Scientist: The starting design is an antibody Fv with this sequence: VH: QVQLQESGPGLVKPSETLSLTCTVSGFSSELQLWHWVRQAPGKGLEWLGVIDDQGDTDYNTPFTSRLTISVDTSKNQFSLKLSSVTAADTAVYYCAREGITDRMHWGQGTLVTVSS VL: EIVLTQSPDFQSVTPKEKVTITCRASQSAKSDLHWYQQKPDQSPKLLIKHASELDSGIPSRFSGSGSGTDFTLTINSLEAEDAATYYCQQWYNTQWTFGQGTKLEIK

Its target is an HPr family phosphocarrier protein from Bacillaceae: MVKQTILLQGDYHHLKRISEIVREASKFQSEMTLYTSVFNKTINLKSILRLLSLPLQKGAEVTVVAMGTDEQEAITAVVNKL

Backbone model:
Amino acid sequence: MVKQTILLQGDYHHLKRISEIVREASKFQSEMTLYTSVFNKTINLKSILRLLSLPLQKGAEVTVVAMGTDEQEAITAVVNKL
Amino acid sequence: QVQLQESGPGLVKPSETLSLTCTVSGFSSELQLWHWVRQAPGKGLEWLGVIDDQGDTDYNTPFTSRLTISVDTSKNQFSLKLSSVTAADTAVYYCAREGITDRMHWGQGTLVTVSS
Amino acid sequence: EIVLTQSPDFQSVTPKEKVTITCRASQSAKSDLHWYQQKPDQSPKLLIKHASELDSGIPSRFSGSGSGTDFTLTINSLEAEDAATYYCQQWYNTQWTFGQGTKLEIK
């Protein structure tokens, strides 16, 4: 299991941006989740609807978690999209 | 070009379950959201709920106890079940696709009448 | 839930006039508001996305403005074919809501 806390570099409000994140996360076998203390929620990074339900804004602090055989590659790739 | 087609019984008896299927054609493998919307005769549009490819749903609050939306991605289909229907559920039912390009694709709509 | 209230409910208009329809949200929808046109026995047709972006193929006489809680659809020179019911729709969160509709008729 690897995790990384970051500040979001953009707004993830539109389906296009959300789908890019979900598509990237879905390339990996690892389970991937995102936690935000702003809403006190942990969500599946492979679910469009769950990500759209969080109004994530530039500068928001989030914690990304990856767990699986490709967890390091997964977290690096997904964090670079965030 | 993406096309959506609603199908199901046009007449449903009170207290029974309304069941509809939306079949999507011309579809790419892109991620999207699938919505159900209805419109009672002479009335406005009413959003019922949404489902994603993972099967996660979000329902309009008045319908949470009666509504089930499901998806079968292998068949390019998603469906609606609305239980315990009354005459107030008589409406044209639309399926709609919210795509990656912010384009909305709507089905033609199908009238479902709830009557004895 | 974000409640959308349109004004007016109904308007009878002369061709070539400027028409303004408003949509007020009960709480901020930022710019996540669409406008639809619906003619009898037809599916809704997207006109304006993201409060102000004209959808592909929509005539330039249509425009949208606003953000937050106050939004406006404008038809700068009404054509006879614009007789329809118009809806605002918010999608700021995953739960869509629609305004009650504004019916335009030609005098």
């Amino acid at each position: 299991m690897v995790k990384q806390t970051i500040l979001l570099q953009g707004d993830y409000h539109h389906l296009k941006r959300i789908s890019e994140i979900v598509r990237e996360a879905s390339k990996f076998q690892s389970e991937m989740t995102l936690y935000t203390s702003v809403f006190n929620k942990t969500i599946n990074l492979k679910s469009i609807l769950r990500l759209l339900s969080l109004p994530l804004q530039k500068g928001a602090e989030v914690t990304v978690v990856a767990m699986g055989t490709d967890e390091q590659e997964a977290i690096t790739a997904v964090v670079n999209k965030l | 070009q993406v096309q959506l087609q609603e199908s199901g019984p046009g007449l449903v008896k009170p207290s029974e379950t309304l069941s509809l299927t939306c079949t999507v054609s011309g579809f790419s493998s892109e991620l999207q959201l699938w919505h159900w919307v209805r419109q009672a005769p002479g009335k406005g549009l009413e959003w019922l709920g949404v489902i994603d490819d993972q099967g996660d749903t979000d329902y309009n609050t008045p319908f949470t106890s009666r509504l089930t939306i499901s998806v079968d991605t292998s068949k390019n289909q998603f469906s609606l079940k609305l239980s315990s229907v009354t005459a107030a559920d008589t409406a044209v039912y639309y399926c709609a696709r919210e795509g990656i390009t912010d384009r909305m694709h709507w089905g033609q709509g199908t009238l479902v009448t709830v009557s004895s | 839930e974000i409640v959308l209230t349109q004004s007016p409910d109904f308007q009878s208009v002369t061709p070539k006039e400027k028409v303004t329809i408003t949509c007020r949200a009960s709480q901020s929808a930022k710019s996540d508001l669409h406008w639809y046109q619906q003619k009898p026995d037809q599916s809704p047709k997207l006109l304006i996305k993201h409060a102000s972006e004209l959808d592909s193929g929509i005539p330039s006489r249509f425009s949208g403005s606003g953000s937050g809680t106050d939004f406006t659809l404008t038809i700068n020179s009404l054509e006879a074919e614009d007789a329809a019911t118009y809806y605002c729709q918010q999608w700021y969160n995953t739960q869509w809501t629609f305004g009650q509709g504004t019916k335009l008729e030609i005098k």

How does the antibody sit?

Colleague: Numbering each chain sequentially, heavy-chain D52 hydrogen-bonds to target S47 and the backbone of target L49. Heavy-chain L33, V50 and D56 and light-chain T94 gather around that leucine. Heavy-chain L31 lies against target S19, V22, R23 and I48, while heavy-chain E98 and I100 and light-chain W91 cover target H14 to K16. All structures and outcomes here are predicted, and none comes from measurement.

Scientist: What does heavy-chain D52H+T57I+G99W with light-chain Y92T do?

Colleague: It scores far below the starting design, our baseline. The aspartate that bonded to target S47 and L49 is gone, and a bulky tryptophan replaces a glycine beside target L15. Either could matter, but the new pose is too uncertain to tell.

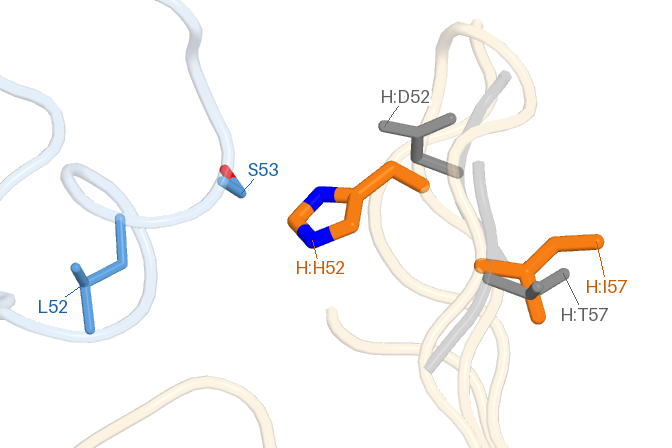
Heavy-chain D52H+T57I near target L52 and S53, with the old binder overlaid on the new pose, old side chains gray, new ones orange and target residues blue. Here and below, any dashes link polar atoms that lie close in one sampled model; a bond that most other predictions lack is treated as absent in the text.

Scientist: And heavy-chain D52F+E98I+G99N with light-chain T94E?

Colleague: That is a much poorer predicted binder, with no reliable placement. Phenylalanine cannot reproduce the aspartate's hydrogen bonds, and glutamate brings charge where light-chain T94 met target L49 and L52, so both are plausible culprits.

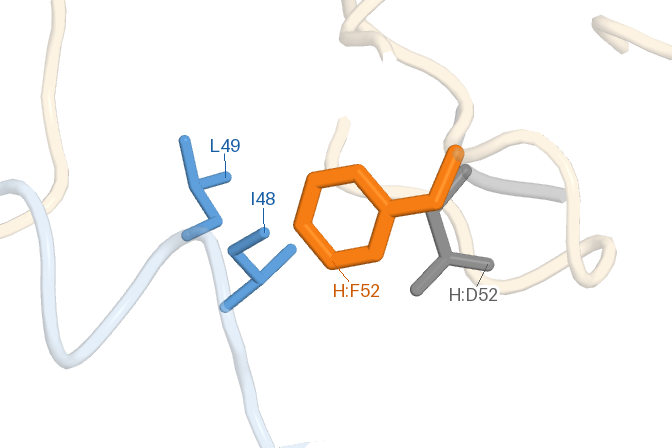
Heavy-chain D52F near target I48 and L49, with the old binder overlaid on the new pose.

Scientist: How about heavy-chain L33P+D52I+T57I+E98K?

Colleague: It is far inferior by the score, and its position is unsettled. Besides the loss of the aspartate, proline may distort the loop where heavy-chain L33 rested against target I48 and L49, and the charge beside target L15 is reversed.

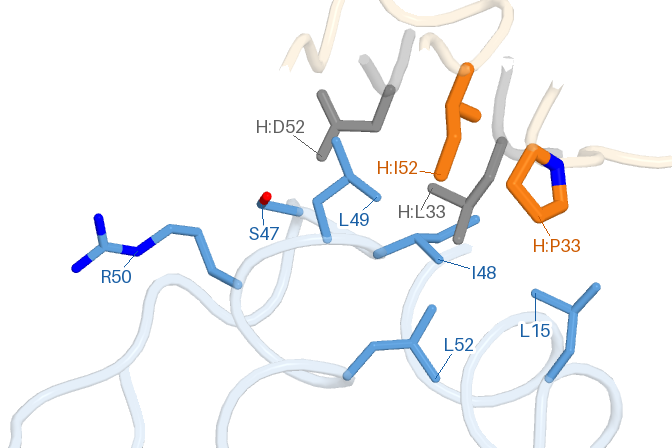
Heavy-chain D52I+L33P with target L15, S47, I48, L49, R50 and L52.

Scientist: What happens with heavy-chain L33Y+D52T+D58S+I100Y?

Colleague: The variant scores far below the baseline. Threonine can hydrogen-bond, but it is shorter than aspartate and neutral, while the tyrosines may crowd target I48 and S19. Without a trustworthy pose, these remain guesses.

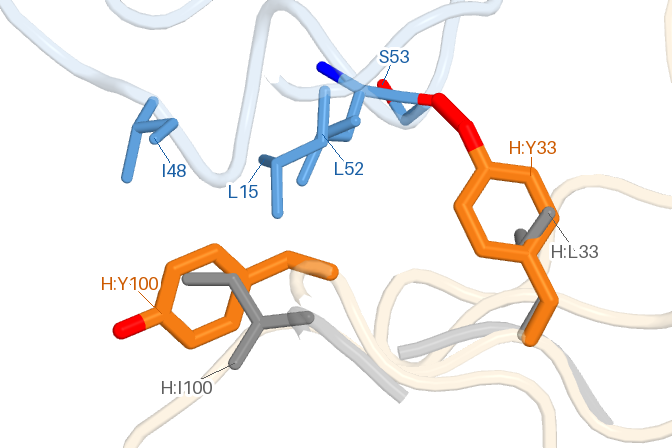
Heavy-chain L33Y+I100Y near target L15, I48, L52 and S53, with the old binder overlaid on the new pose.

Scientist: And heavy-chain Q54N with light-chain Y92H?

Colleague: It scores about level with the baseline and is not kept. The shorter asparagine still touches target S47 but loses K46, suggesting that contact is dispensable. Light-chain position 92 has no lasting contact with either side chain.

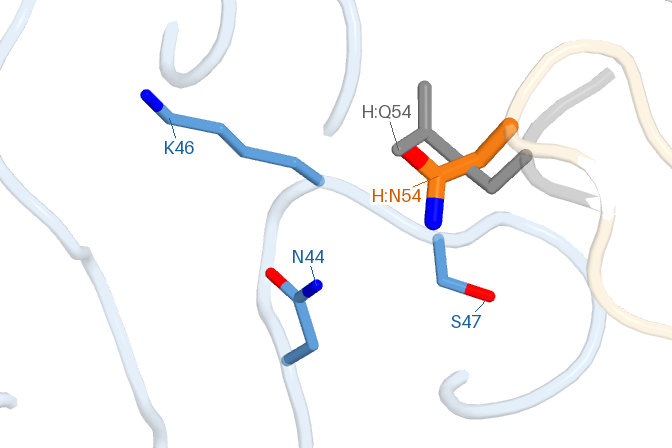
Heavy-chain Q54N with target N44, K46 and S47.

Scientist: What about heavy-chain V50W+D52Q+Q54D+D102L?

Colleague: By the score it is greatly inferior, and no dependable pose emerges. Tryptophan may be too large where valine met target L49, and glutamine changes both reach and charge beside target S47.

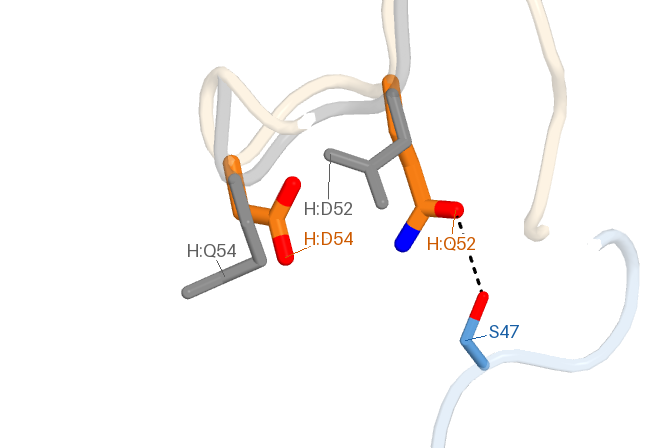
Heavy-chain D52Q+Q54D near target S47, with the old binder overlaid on the new pose.

Scientist: How does heavy-chain D52H fare with light-chain D32Q+W91S+T94W?

Colleague: It is a far poorer predicted binder. It gives up the aspartate at target S47 and the ring against target H14, and adds bulk near target L49. Its placement is too doubtful to show what replaces those contacts.

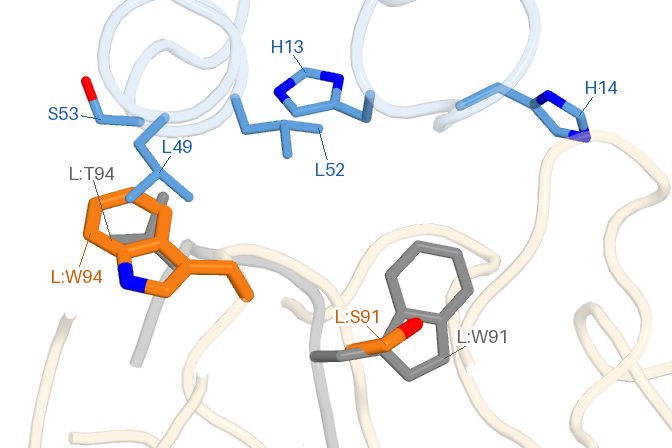
Light-chain T94W+W91S with target H13, H14, L49, L52 and S53.

Scientist: And heavy-chain G99D+I100L with light-chain D32S+W91Q?

Colleague: The score is essentially unchanged, so the baseline stays. Heavy-chain position 100 shifts from target K16 and S19 to L15, which heavy-chain position 99 still only grazes. Both light-chain positions let go of target H14. This side of the interface seems tolerant, though gains and losses could be cancelling.

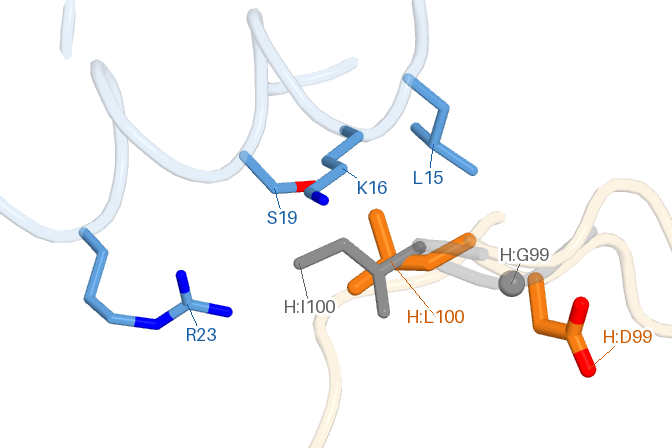
Heavy-chain I100L+G99D with target L15, K16, S19 and R23.

Scientist: What does heavy-chain D102L with light-chain Y92D give?

Colleague: A better predicted binder, which becomes the baseline. Heavy-chain D102 only brushed target L15, and neither new residue holds a steady contact, so their contacts don't explain the gain. Removing a charge near that leucine might help, but the mutations are not separated.

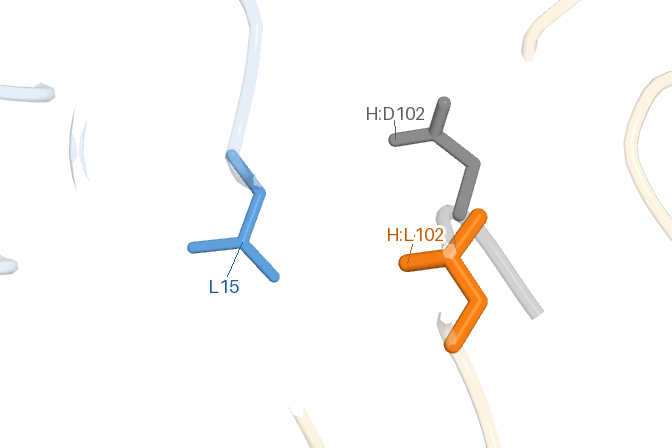
Heavy-chain D102L with target L15.

Scientist: From there, what about heavy-chain D52F+Q54S?

Colleague: It scores far below the new baseline and has no convincing pose. In the baseline, heavy-chain D52 bonds to target S47 and the backbone of I48 and L49, and heavy-chain Q54 bonds to target N44. A carboxylate suits the exposed backbone amides at the start of a helix. Since heavy-chain Q54N is tolerated in an earlier variant, losing the aspartate is the likelier cause.

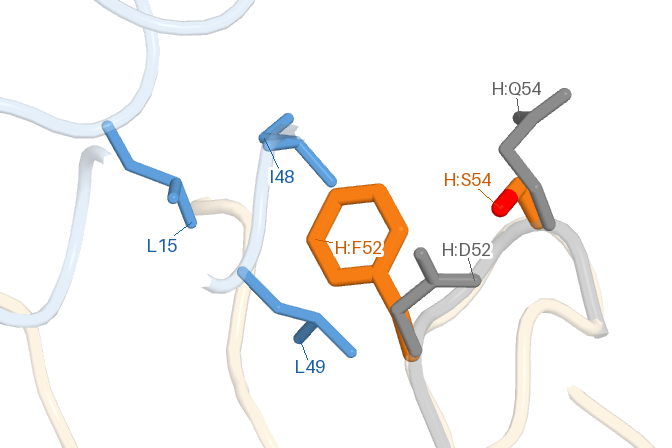
Heavy-chain D52F+Q54S near target L15, I48 and L49, with the old binder overlaid on the new pose.

Scientist: And heavy-chain L31Y+L33F+E98L with light-chain H50L?

Colleague: That variant is much inferior by the score. It cannot be placed reliably even though heavy-chain D52 remains. Both replaced leucines lay against target I48, so the larger aromatic rings may not fit there.

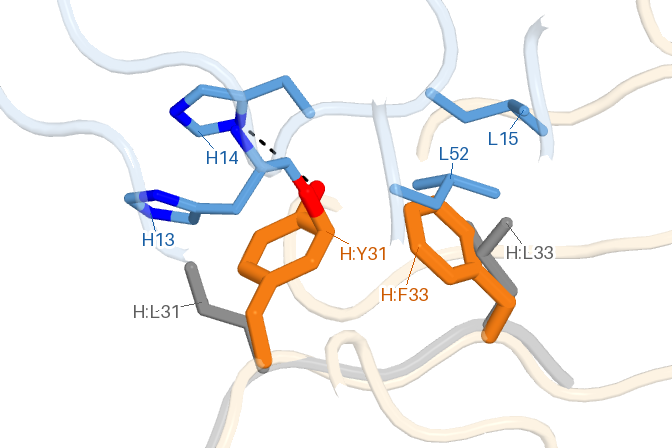
Heavy-chain L31Y+L33F near target H13, H14, L15 and L52, with the old binder overlaid on the new pose.

Scientist: What comes of heavy-chain L31S+D52W+D56S+I100E?

Colleague: A much poorer predicted binder, with an uncertain pose. Both aspartates that bonded to target S47 disappear, as does the leucine against target V22 and I48. Polar anchoring and hydrophobic packing probably suffer together.

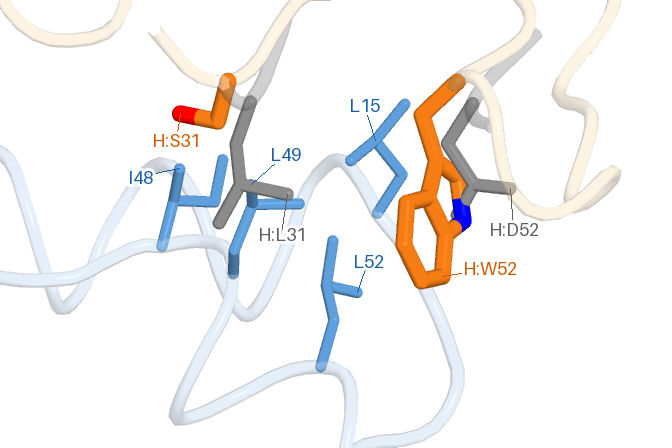
Heavy-chain D52W+L31S near target L15, I48, L49 and L52, with the old binder overlaid on the new pose.

Scientist: How about heavy-chain D56Y+E98L+I100T with light-chain T94S?

Colleague: It scores above the baseline, and all four mutations carry forward. Heavy-chain Y56 gives up the hydrogen bond to target S47 but lies against L49 as well as R50. Heavy-chain L98 keeps the contact with target L15, now joined by heavy-chain L102. Heavy-chain T100 stays on target S19, while light-chain S94 loses target L52 and only skims L49. More nonpolar cover for target L15 and L49 may explain the gain, though no single mutation can be credited.

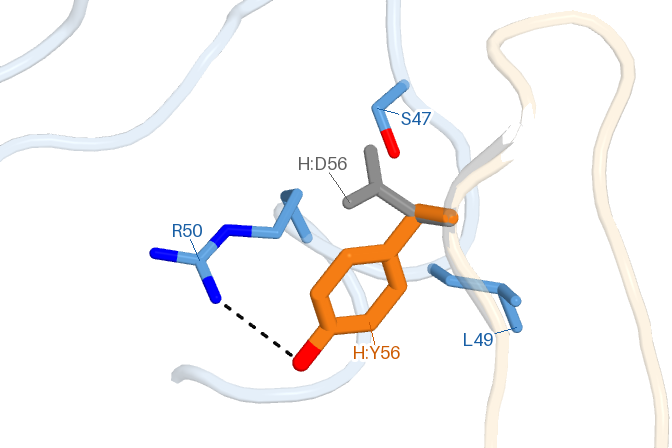
Heavy-chain D56Y with target S47, L49 and R50.

Scientist: And heavy-chain L33H+D58S+G99A+T100P?

Colleague: Against that baseline it is far inferior by the score, with no clear binding position. Histidine puts a polar ring where leucine met target I48 and L49, and proline may reshape the loop at target S19. Either could be responsible.

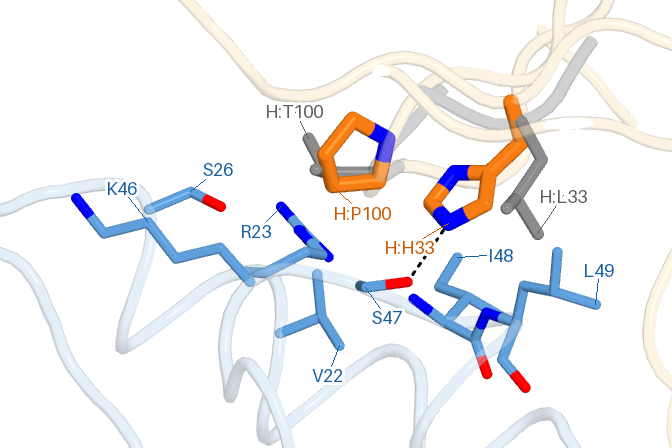
Heavy-chain L33H+T100P with target V22, R23, S26, K46, S47, I48 and L49.

Scientist: What does heavy-chain L31P with light-chain A29V+K30D+S31D do?

Colleague: It is superior by the score and becomes the baseline. Heavy-chain P31 keeps target V22 and R23, leaves S19 and I48, and reaches S26. Light-chain D30 hydrogen-bonds to target H14, where the lysine had no stable contact, while light-chain positions 29 and 31 remain unengaged. Elsewhere, light-chain D92 gains a hydrogen bond to target H14, and heavy-chain T100 gains packing and a backbone hydrogen bond with target R23. A more acidic loop plausibly suits the histidine, but the proline may contribute too.

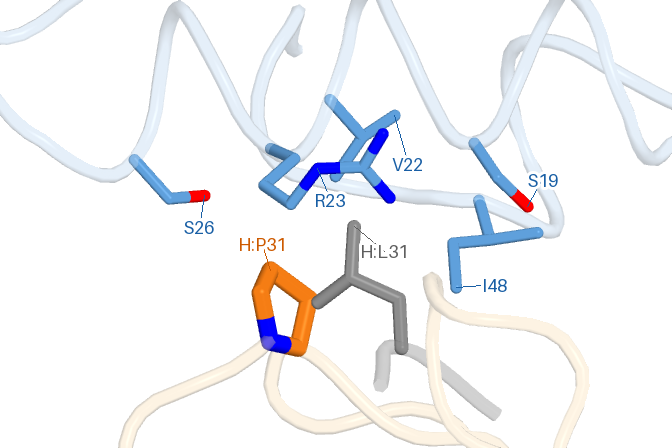
Heavy-chain L31P with target S19, V22, R23, S26 and I48.

Scientist: Which design is best overall?

Colleague: That one, which scores far above the start and has a confidently predicted interface. It carries heavy-chain L31P+D56Y+E98L+I100T+D102L and light-chain A29V+K30D+S31D+Y92D+T94S.

Its sequence is: VH: QVQLQESGPGLVKPSETLSLTCTVSGFSSEPQLWHWVRQAPGKGLEWLGVIDDQGYTDYNTPFTSRLTISVDTSKNQFSLKLSSVTAADTAVYYCARLGTTLRMHWGQGTLVTVSS VL: EIVLTQSPDFQSVTPKEKVTITCRASQSVDDDLHWYQQKPDQSPKLLIKHASELDSGIPSRFSGSGSGTDFTLTINSLEAEDAATYYCQQWDNSQWTFGQGTKLEIK

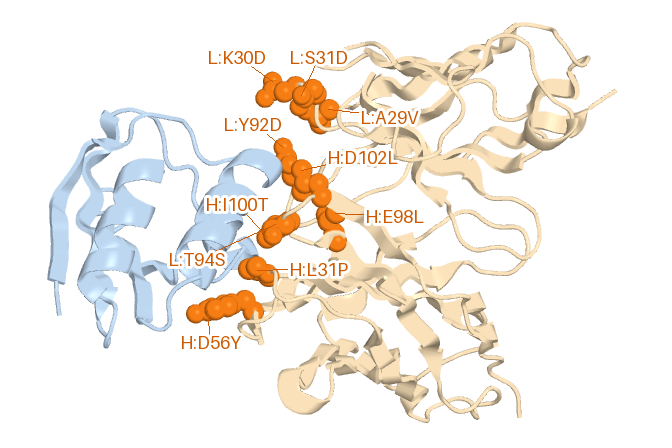
The final complex, with the target pale blue, the binder pale orange and side chains that differ from the start as orange spheres.

Scientist: So what does this target want from a binder?

Colleague: The predictions favor an aspartate at heavy-chain 52, bonding to target S47 and the backbone of I48 and L49. Around it they favor hydrophobic cover for target L49: aliphatic side chains at heavy-chain 33 and 50, and tyrosine at 56. The best design also offers heavy-chain L98 and L102 to target L15, compact heavy-chain P31 and T100 to the helix bearing target R23, and acidic light-chain D30 and D92 to target H14.

They argue against replacing heavy-chain D52, or putting an aromatic ring or proline at heavy-chain 33. Every such variant scores far below its baseline, although each carries other mutations, so these preferences are inferred from combinations.